# Interface mutations in a nanobody designed against an EfeM/EfeO family lipoprotein

The starting design is a 121-residue nanobody (VHH) that lies against a helical face of its target, an EfeM/EfeO family lipoprotein from Actinomycetes. All structures and binding outcomes here are computed, not measured.

Target sequence: MRDGWSDQRMDPADMGLRAHEIIENAEQFELTGRTDYGSGTNLATASANIDGTRQILAELTSLLVPRDAGLAQLDASLDRAQQDLDARHHGGTWTPLAELTRAQRERVNADFGDLLERLAPVAAIFEVRRTA

Starting design: QVQLVESGGGSVQAGGSLRLSCAASGYTSSIHSMAWFRQAPGKGDERVAVIYWVGDPPNYADSVKGRFTISQDNAKNTVYLQMNSLKPEDTALYYCASNNGLFGRYNYDNWGQGTQVTVSS

Predicted starting complex, target first:
């Protein structure tokens, strides 16, 4: 067993699927406003989802680098999404989703769509490992 | 190690243009992206533009989009920031940074010392 993995950690294939699901949930629910329930925290949650995805990918890096699944492009896509969300974060306050301009909302939606597309290979890479 | 040296700063009147350069030397083959940051007096750092080695489109802060353009030379040792339609609020110390890590939030390992840009009304 390689150092860097704890017995209590999630299996790498589950982690890859979790990373993809975190961003999928943000696209389906947070960026459409379905889960706001009047709190106005959708973009804050979307930003936390990006951070969670980064943490998962950072822990998987030693397993992902040899497989070269477009990691630099994935990192660039996460970086773009984070910057576009951070532009909506002013002094500890997040702009409510309903107050975004159409252009701002479309940009964030496109960022998350690109993320989902680039995260799919991560889940696929580890699925073979489980069945082998 | 990567060393970064900025140049091209100076004073210009509002509406003018400047072009900043960031020359990278040392072990530059490990770089994934380079960015320009700025720090105005009494304010925190702002990343104004980033360019990726993998050919993804550059990204810009809302405050500079449409006015600033980040680019690189063919040898990929120098990154430029073309600043057009400058405003007094663009006055800041501008510095570049390079990233050789993955998946860290604003994970820059090397930083230049900066070049001052002053925009007068």

Numbering is sequential along each chain and follows no antibody scheme. In CDR3, binder F103 rests against target L57, L71, L74, D75 and L78, while binder Y106 hydrogen-bonds to target D86. CDR2 follows the target helix from A72 to Q83, with binder Y52 hydrogen-bonded to target D79. From the framework, binder R47 forms a salt bridge with the same aspartate and hydrogen-bonds to target Q83. Each mutant is built on, and compared with, the best design so far, called the incumbent.

## The CDR3 base and the CDR2 strand

For N99R, the predicted result is a loss of binding relative to the incumbent. Binder N99, in CDR3, only grazes target D75, whereas the arginine forms a salt bridge with it. However, binder D56 loses its salt bridge to target R118, which suggests that a new charge pair can come at a cost elsewhere.

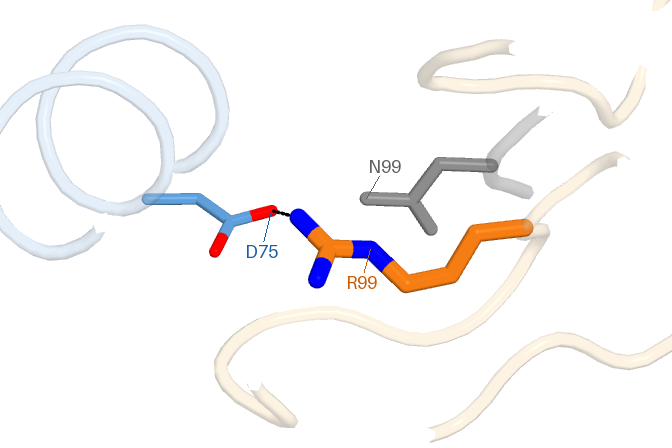
Binder N99R beside target D75, with the old side chain gray, the new one orange and the target blue. Here and below, any dashes link polar atoms that lie close in one sampled model; the description keeps to bonds found in a majority of the models.

In the V50Y mutant, the binder's modelled hold on the target is much weaker. Binder V50, in CDR2, sits just within reach of target D79 and Q83, both partners of binder R47. The mutant cannot be placed reliably, so it is only an inference that the aromatic ring crowds this polar cluster.

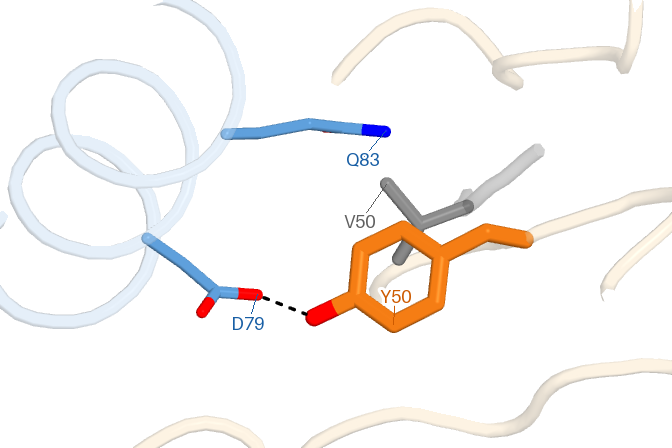
Binder V50Y with target D79 and Q83.

Per the model, V50R lowers affinity sharply. An arginine replacing the lightly contacting valine could in principle pair with target D79, but no dependable binding geometry emerges. Binder R47 already serves that carboxylate, and another long cation may have no room beside it.

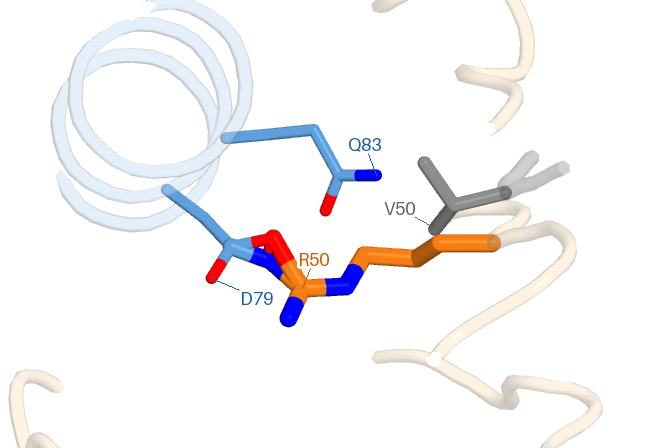
Binder V50R with target D79 and Q83.

Mutant N59T shows diminished predicted binding. Binder N59, in CDR2, hydrogen-bonds to target Q83, and with threonine the complex becomes uncertain. Threonine can also form hydrogen bonds, but its short, branched side chain may not reproduce the geometry of the amide.

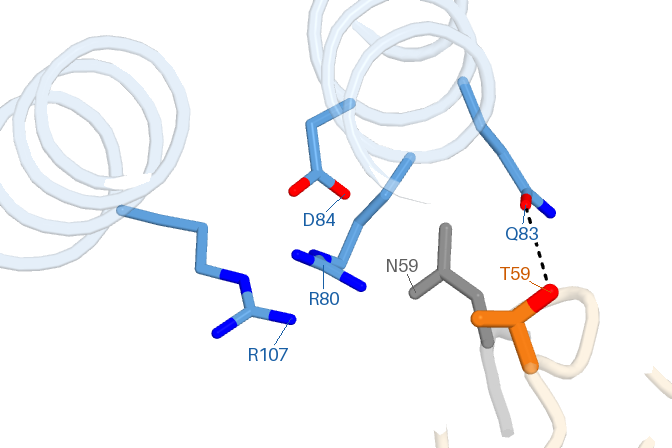
Binder N59T with target R80, Q83, D84 and R107.

## The CDR3 tip and the CDR2 face

F103G is predicted to be affinity-lowering. The binder's phenylalanine covers the target's leucine patch, and its backbone hydrogen-bonds to target D75. The glycine mutant has no well-defined placement, plausibly because removing the ring both uncovers nonpolar surface and loosens the loop.

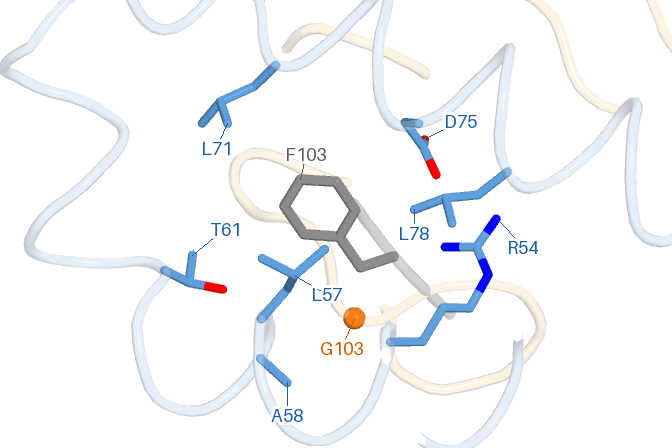
Binder F103G with target residues including L57, L71, D75 and L78.

For N59Q, computed binding falls below that of the incumbent. Glutamine retains the amide that asparagine offers to target Q83 but carries it one methylene farther out. The mutant's arrangement on the target is unresolved, so contacts cannot show why the extension is unfavorable in this background.

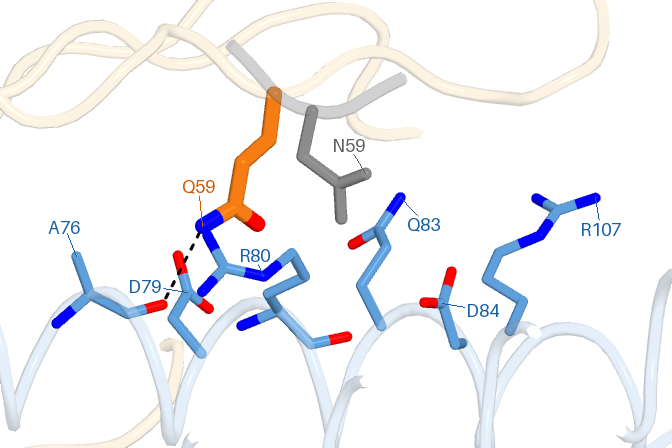
Binder N59Q with target residues including A76, D79, R80 and Q83.

With V54Y/N59D, the expected hold on the target is far weaker. Binder V54 ordinarily lies against target A72 and Q73, and binder N59 bonds to target Q83; the double mutant yields no trustworthy structure of the complex. Added bulk at 54 or a negative charge near an acid-rich helix could be responsible, and the effects cannot be separated.

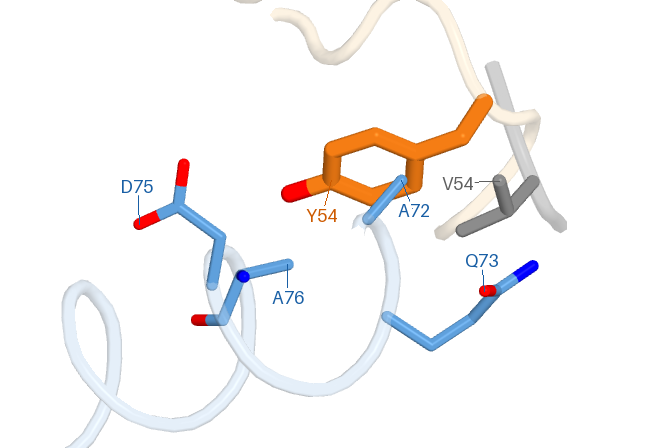
Binder V54Y with target A72, Q73, D75 and A76.

The model indicates that V50L greatly lowers affinity. Leucine preserves the hydrophobic character of the valine near target D79 and Q83, yet it too leaves the binding mode undetermined. Aromatic, charged and aliphatic replacements all fare badly and all are larger than valine, which points to a size limit.

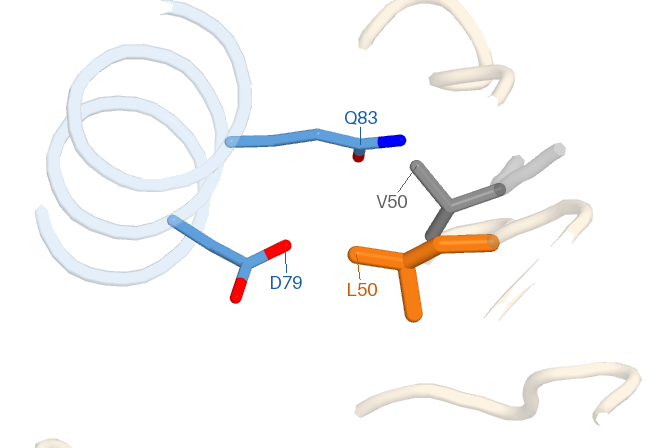
Binder V50L with target D79 and Q83.

In mutant L102N, predicted binding is roughly preserved. Binder L102 leans on target L71 and D75, whereas asparagine merely brushes target A58, and binder F103 loses its backbone hydrogen bond to target D75. In apparent compensation, binder H32 meets target A72, binder N99 hydrogen-bonds to target D75, and the backbone of binder Y60 bonds to target Q83. The mutation is not retained.

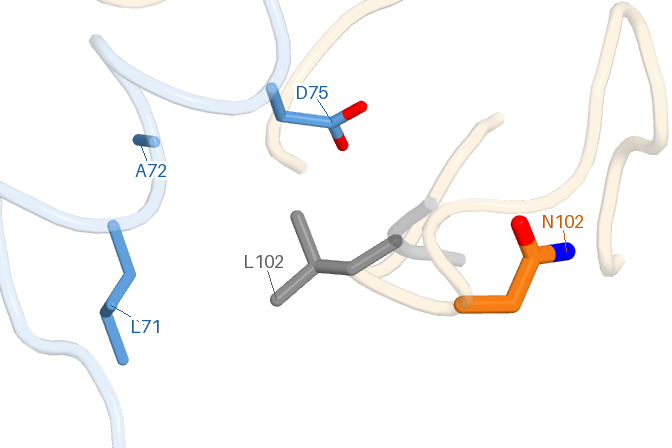
Binder L102N with target L71, A72 and D75.

D56L is modelled as approximately affinity-preserving. Binder D56 touches target A76 and forms salt bridges with target R80 and R118; leucine instead settles on target L71 as the nanobody shifts. Binder R47 and Y52 gain polar contacts with target D75, while giving up hydrogen bonds to target Q83 and D79, respectively. The exchange appears about even, and the starting design remains the incumbent.

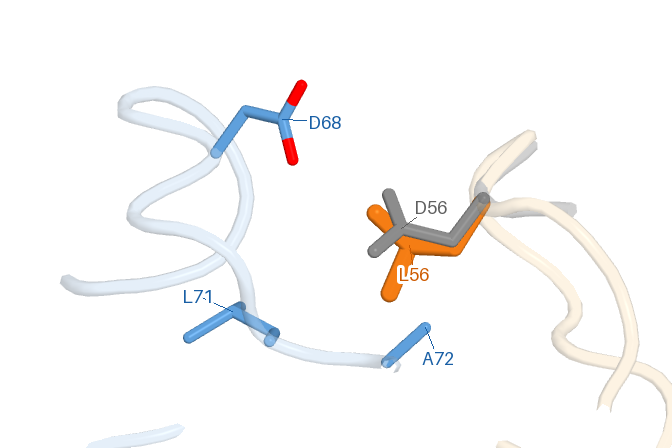
Binder D56L with target D68, L71 and A72, the old binder superposed on the new pose.

## CDR1 and the CDR3 flanks

For H32K/R105G, the predicted result is a gain in binding, and this mutant becomes the incumbent. In CDR1, binder H32 grazes target A72, while the lysine has no persistent partner. Glycine at 105 gives up the arginine's salt bridge to target D51 and only skims target R54 and D79.

Elsewhere, binder R47 gains packing against target D79, and binder L102 against target A72. Hydrogen bonds are lost from binder N59 to target Q83 and from the binder's G104 backbone to target R54, and binder D62 approaches the like-charged target D84. These mixed changes do not readily explain the gain, and neither mutation can be credited alone.

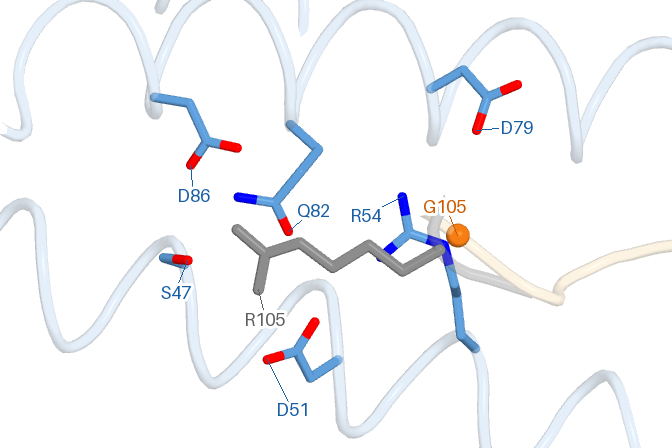
Binder R105G with target residues including D51, R54 and D79.

In the L102A/Y106S mutant, the computed hold is much weaker than the new incumbent's. Binder L102 covers target L71, A72 and D75, while binder Y106 lies on target Q82 and D86 and hydrogen-bonds to the latter. Shortening both leaves no reliable pose, perhaps because CDR3 loses support on either side of F103. The share due to each is unknown.

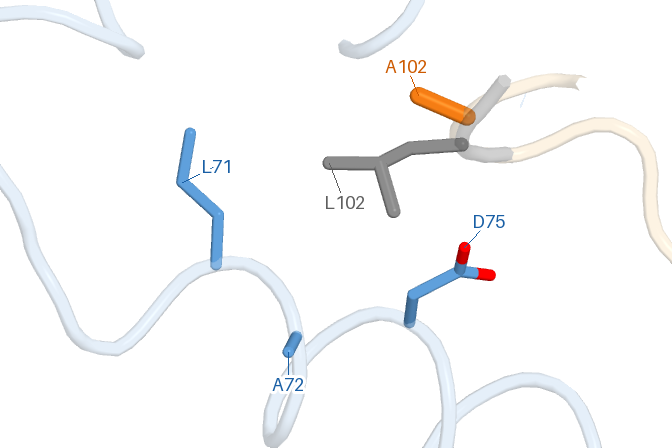
Binder L102A with target L71, A72 and D75.

## CDR2 and CDR3 along the central helix

Per the model, N59Q leaves affinity about unchanged in the H32K/R105G background, and it is not adopted. Here binder N59 rests on target R80. Glutamine packs against target D79 and R80 and hydrogen-bonds to the target backbone at A76 and R80, although binder D56 loses its salt bridge to target R118. The mutation may cost less than before because this incumbent already lacks the bond from position 59 to target Q83.

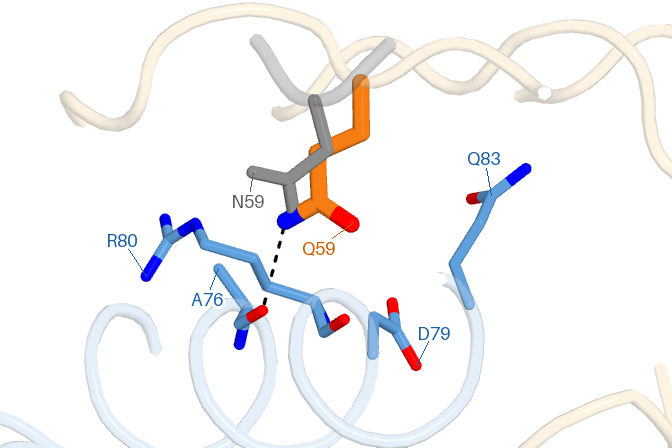
Binder N59Q with target A76, D79, R80 and Q83.

Mutant D56L, on this incumbent, shows greatly diminished predicted binding. The aspartate's contacts with target Q73, A76 and R118 give way to leucine packing on target L71, and the nanobody shifts again. Binder R47 and Y52 engage target D75, and binder V54 reaches target V65. This time binder R47 loses its backbone hydrogen bond to target Q83 as well as the side-chain one, which may help explain why a previously neutral mutation is now costly.

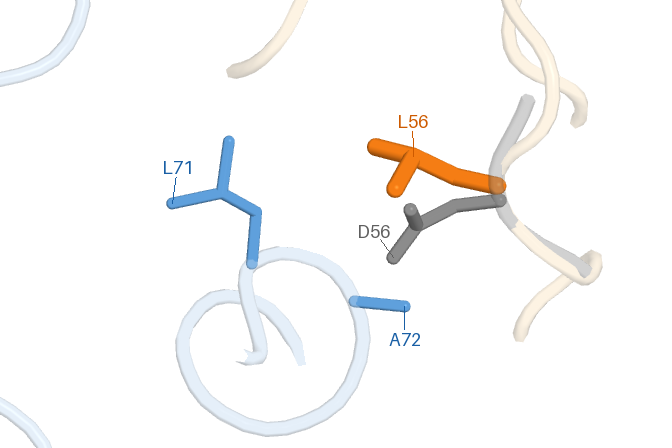
Binder D56L with target L71 and A72, the old binder superposed on the new pose.

F103A/G105F is predicted to be strongly affinity-lowering. In the incumbent, binder F103 spans the target's leucine patch along with target R54 and A58, while binder G105 makes little contact. The mutant cannot be positioned with confidence. A ring at 105 apparently does not substitute for the one removed at 103, and may itself be disruptive.

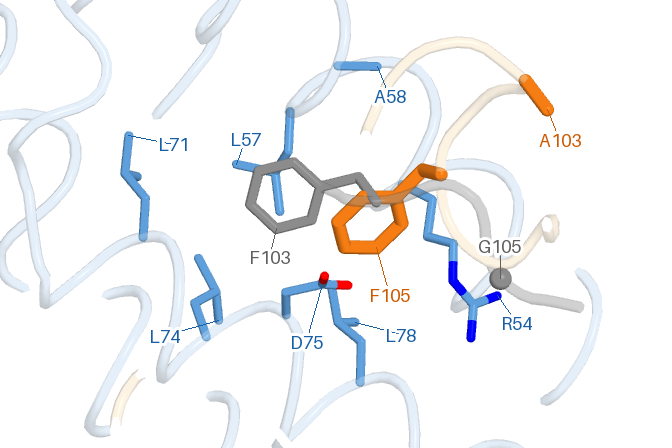
Binder F103A/G105F overlaid on the earlier pose, with target residues including L57, L71, L74 and L78.

For N59D/F103L, the computed result is a large loss relative to the incumbent. Binder N59 normally contacts target R80, and binder F103 the leucine patch, but the contacts of their replacements are uncertain. Leucine may cover the patch less fully, and aspartate may be repelled by target D79 or D84. Neither mutation is tested alone.

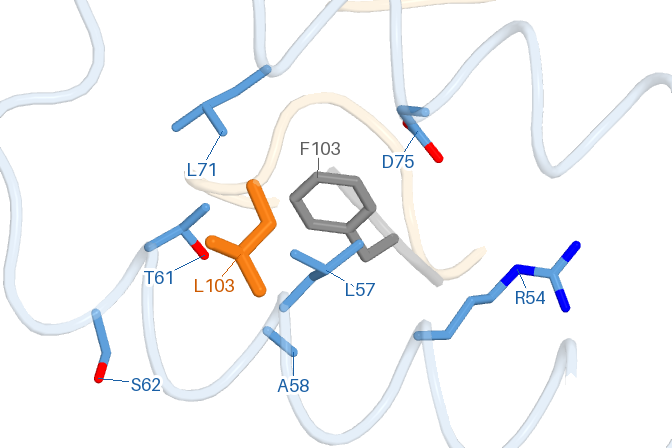
Binder F103L overlaid on the earlier pose, with target residues including R54, L57, A58 and L71.

In the G104K mutant, the predicted hold on the target is stronger, and the mutation is carried forward. Glycine makes only glancing contact with target R54, and lysine does little more with target R54 and D75. Binder N59 recovers its hydrogen bond to target Q83 and binder V54 gains contact with target Q73, while binder R47 loses packing on target D79. Lysine may stiffen the loop or complement the acidic helix, though no firm contact of its own accounts for the gain.

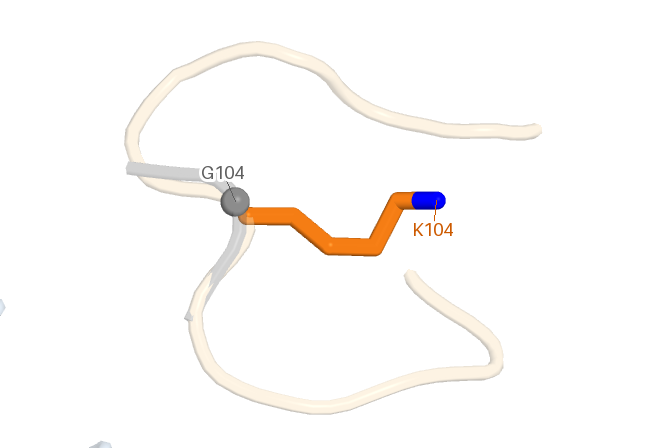
Binder G104K, with no target residue near enough to be drawn.

According to the model, V54S boosts affinity, and it is retained. Valine contacts target A72 and Q73, whereas serine keeps only the former. Binder D56 takes up contact with target Q73 and loses a salt bridge to target R80. A small polar side chain may suit this spot better, but the contacts do not settle the reason.

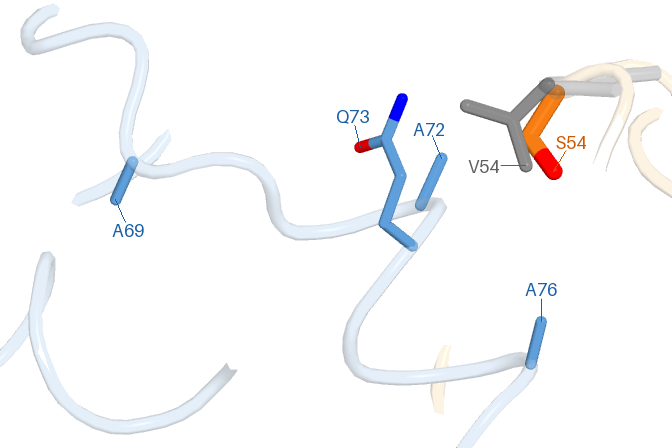
Binder V54S with target A69, A72, Q73 and A76.

## The whole interface

The best design overall is H32K/V54S/G104K/R105G. It is predicted to bind far better than the starting design, and its interface is modelled with confidence.

Final design: QVQLVESGGGSVQAGGSLRLSCAASGYTSSIKSMAWFRQAPGKGDERVAVIYWSGDPPNYADSVKGRFTISQDNAKNTVYLQMNSLKPEDTALYYCASNNGLFKGYNYDNWGQGTQVTVSS

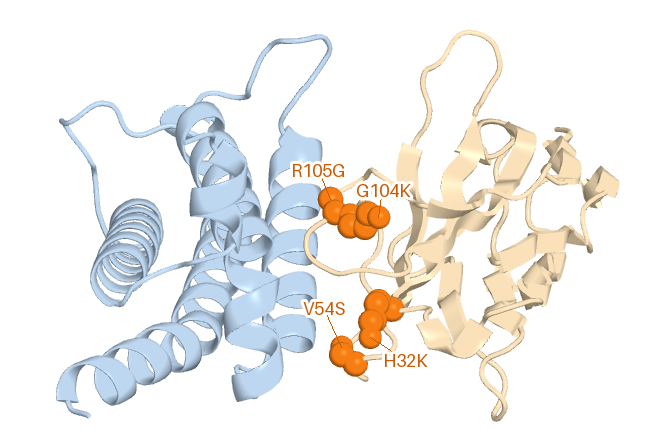
The final complex, with the target pale blue, the binder pale orange and side chains that differ from the start as orange spheres.

The predictions favor a binder that combines a hydrophobic anchor with polar contacts along the target helix. Phenylalanine at binder position 103 covers the leucine patch. Binder R47 and Y52 engage target D79, binder R47 and the amide of N59 hold target Q83, and binder Y106 bonds to target D86. An acidic residue at binder position 56 pairs with target R118.

Around this core, the predictions favor valine at binder position 50, serine at 54, lysine at 104, and K32 together with G105. Position 102 tolerates asparagine in the starting background. They disfavor enlarging position 50, removing the ring at 103, placing threonine at 59, and shortening 102 and 106 together. Both mutants containing N59D also fare poorly, although its own part is unresolved. D56L and N59Q are each neutral in one background and unfavorable in another, so predicted tolerance needs rechecking whenever the rest of the binder changes.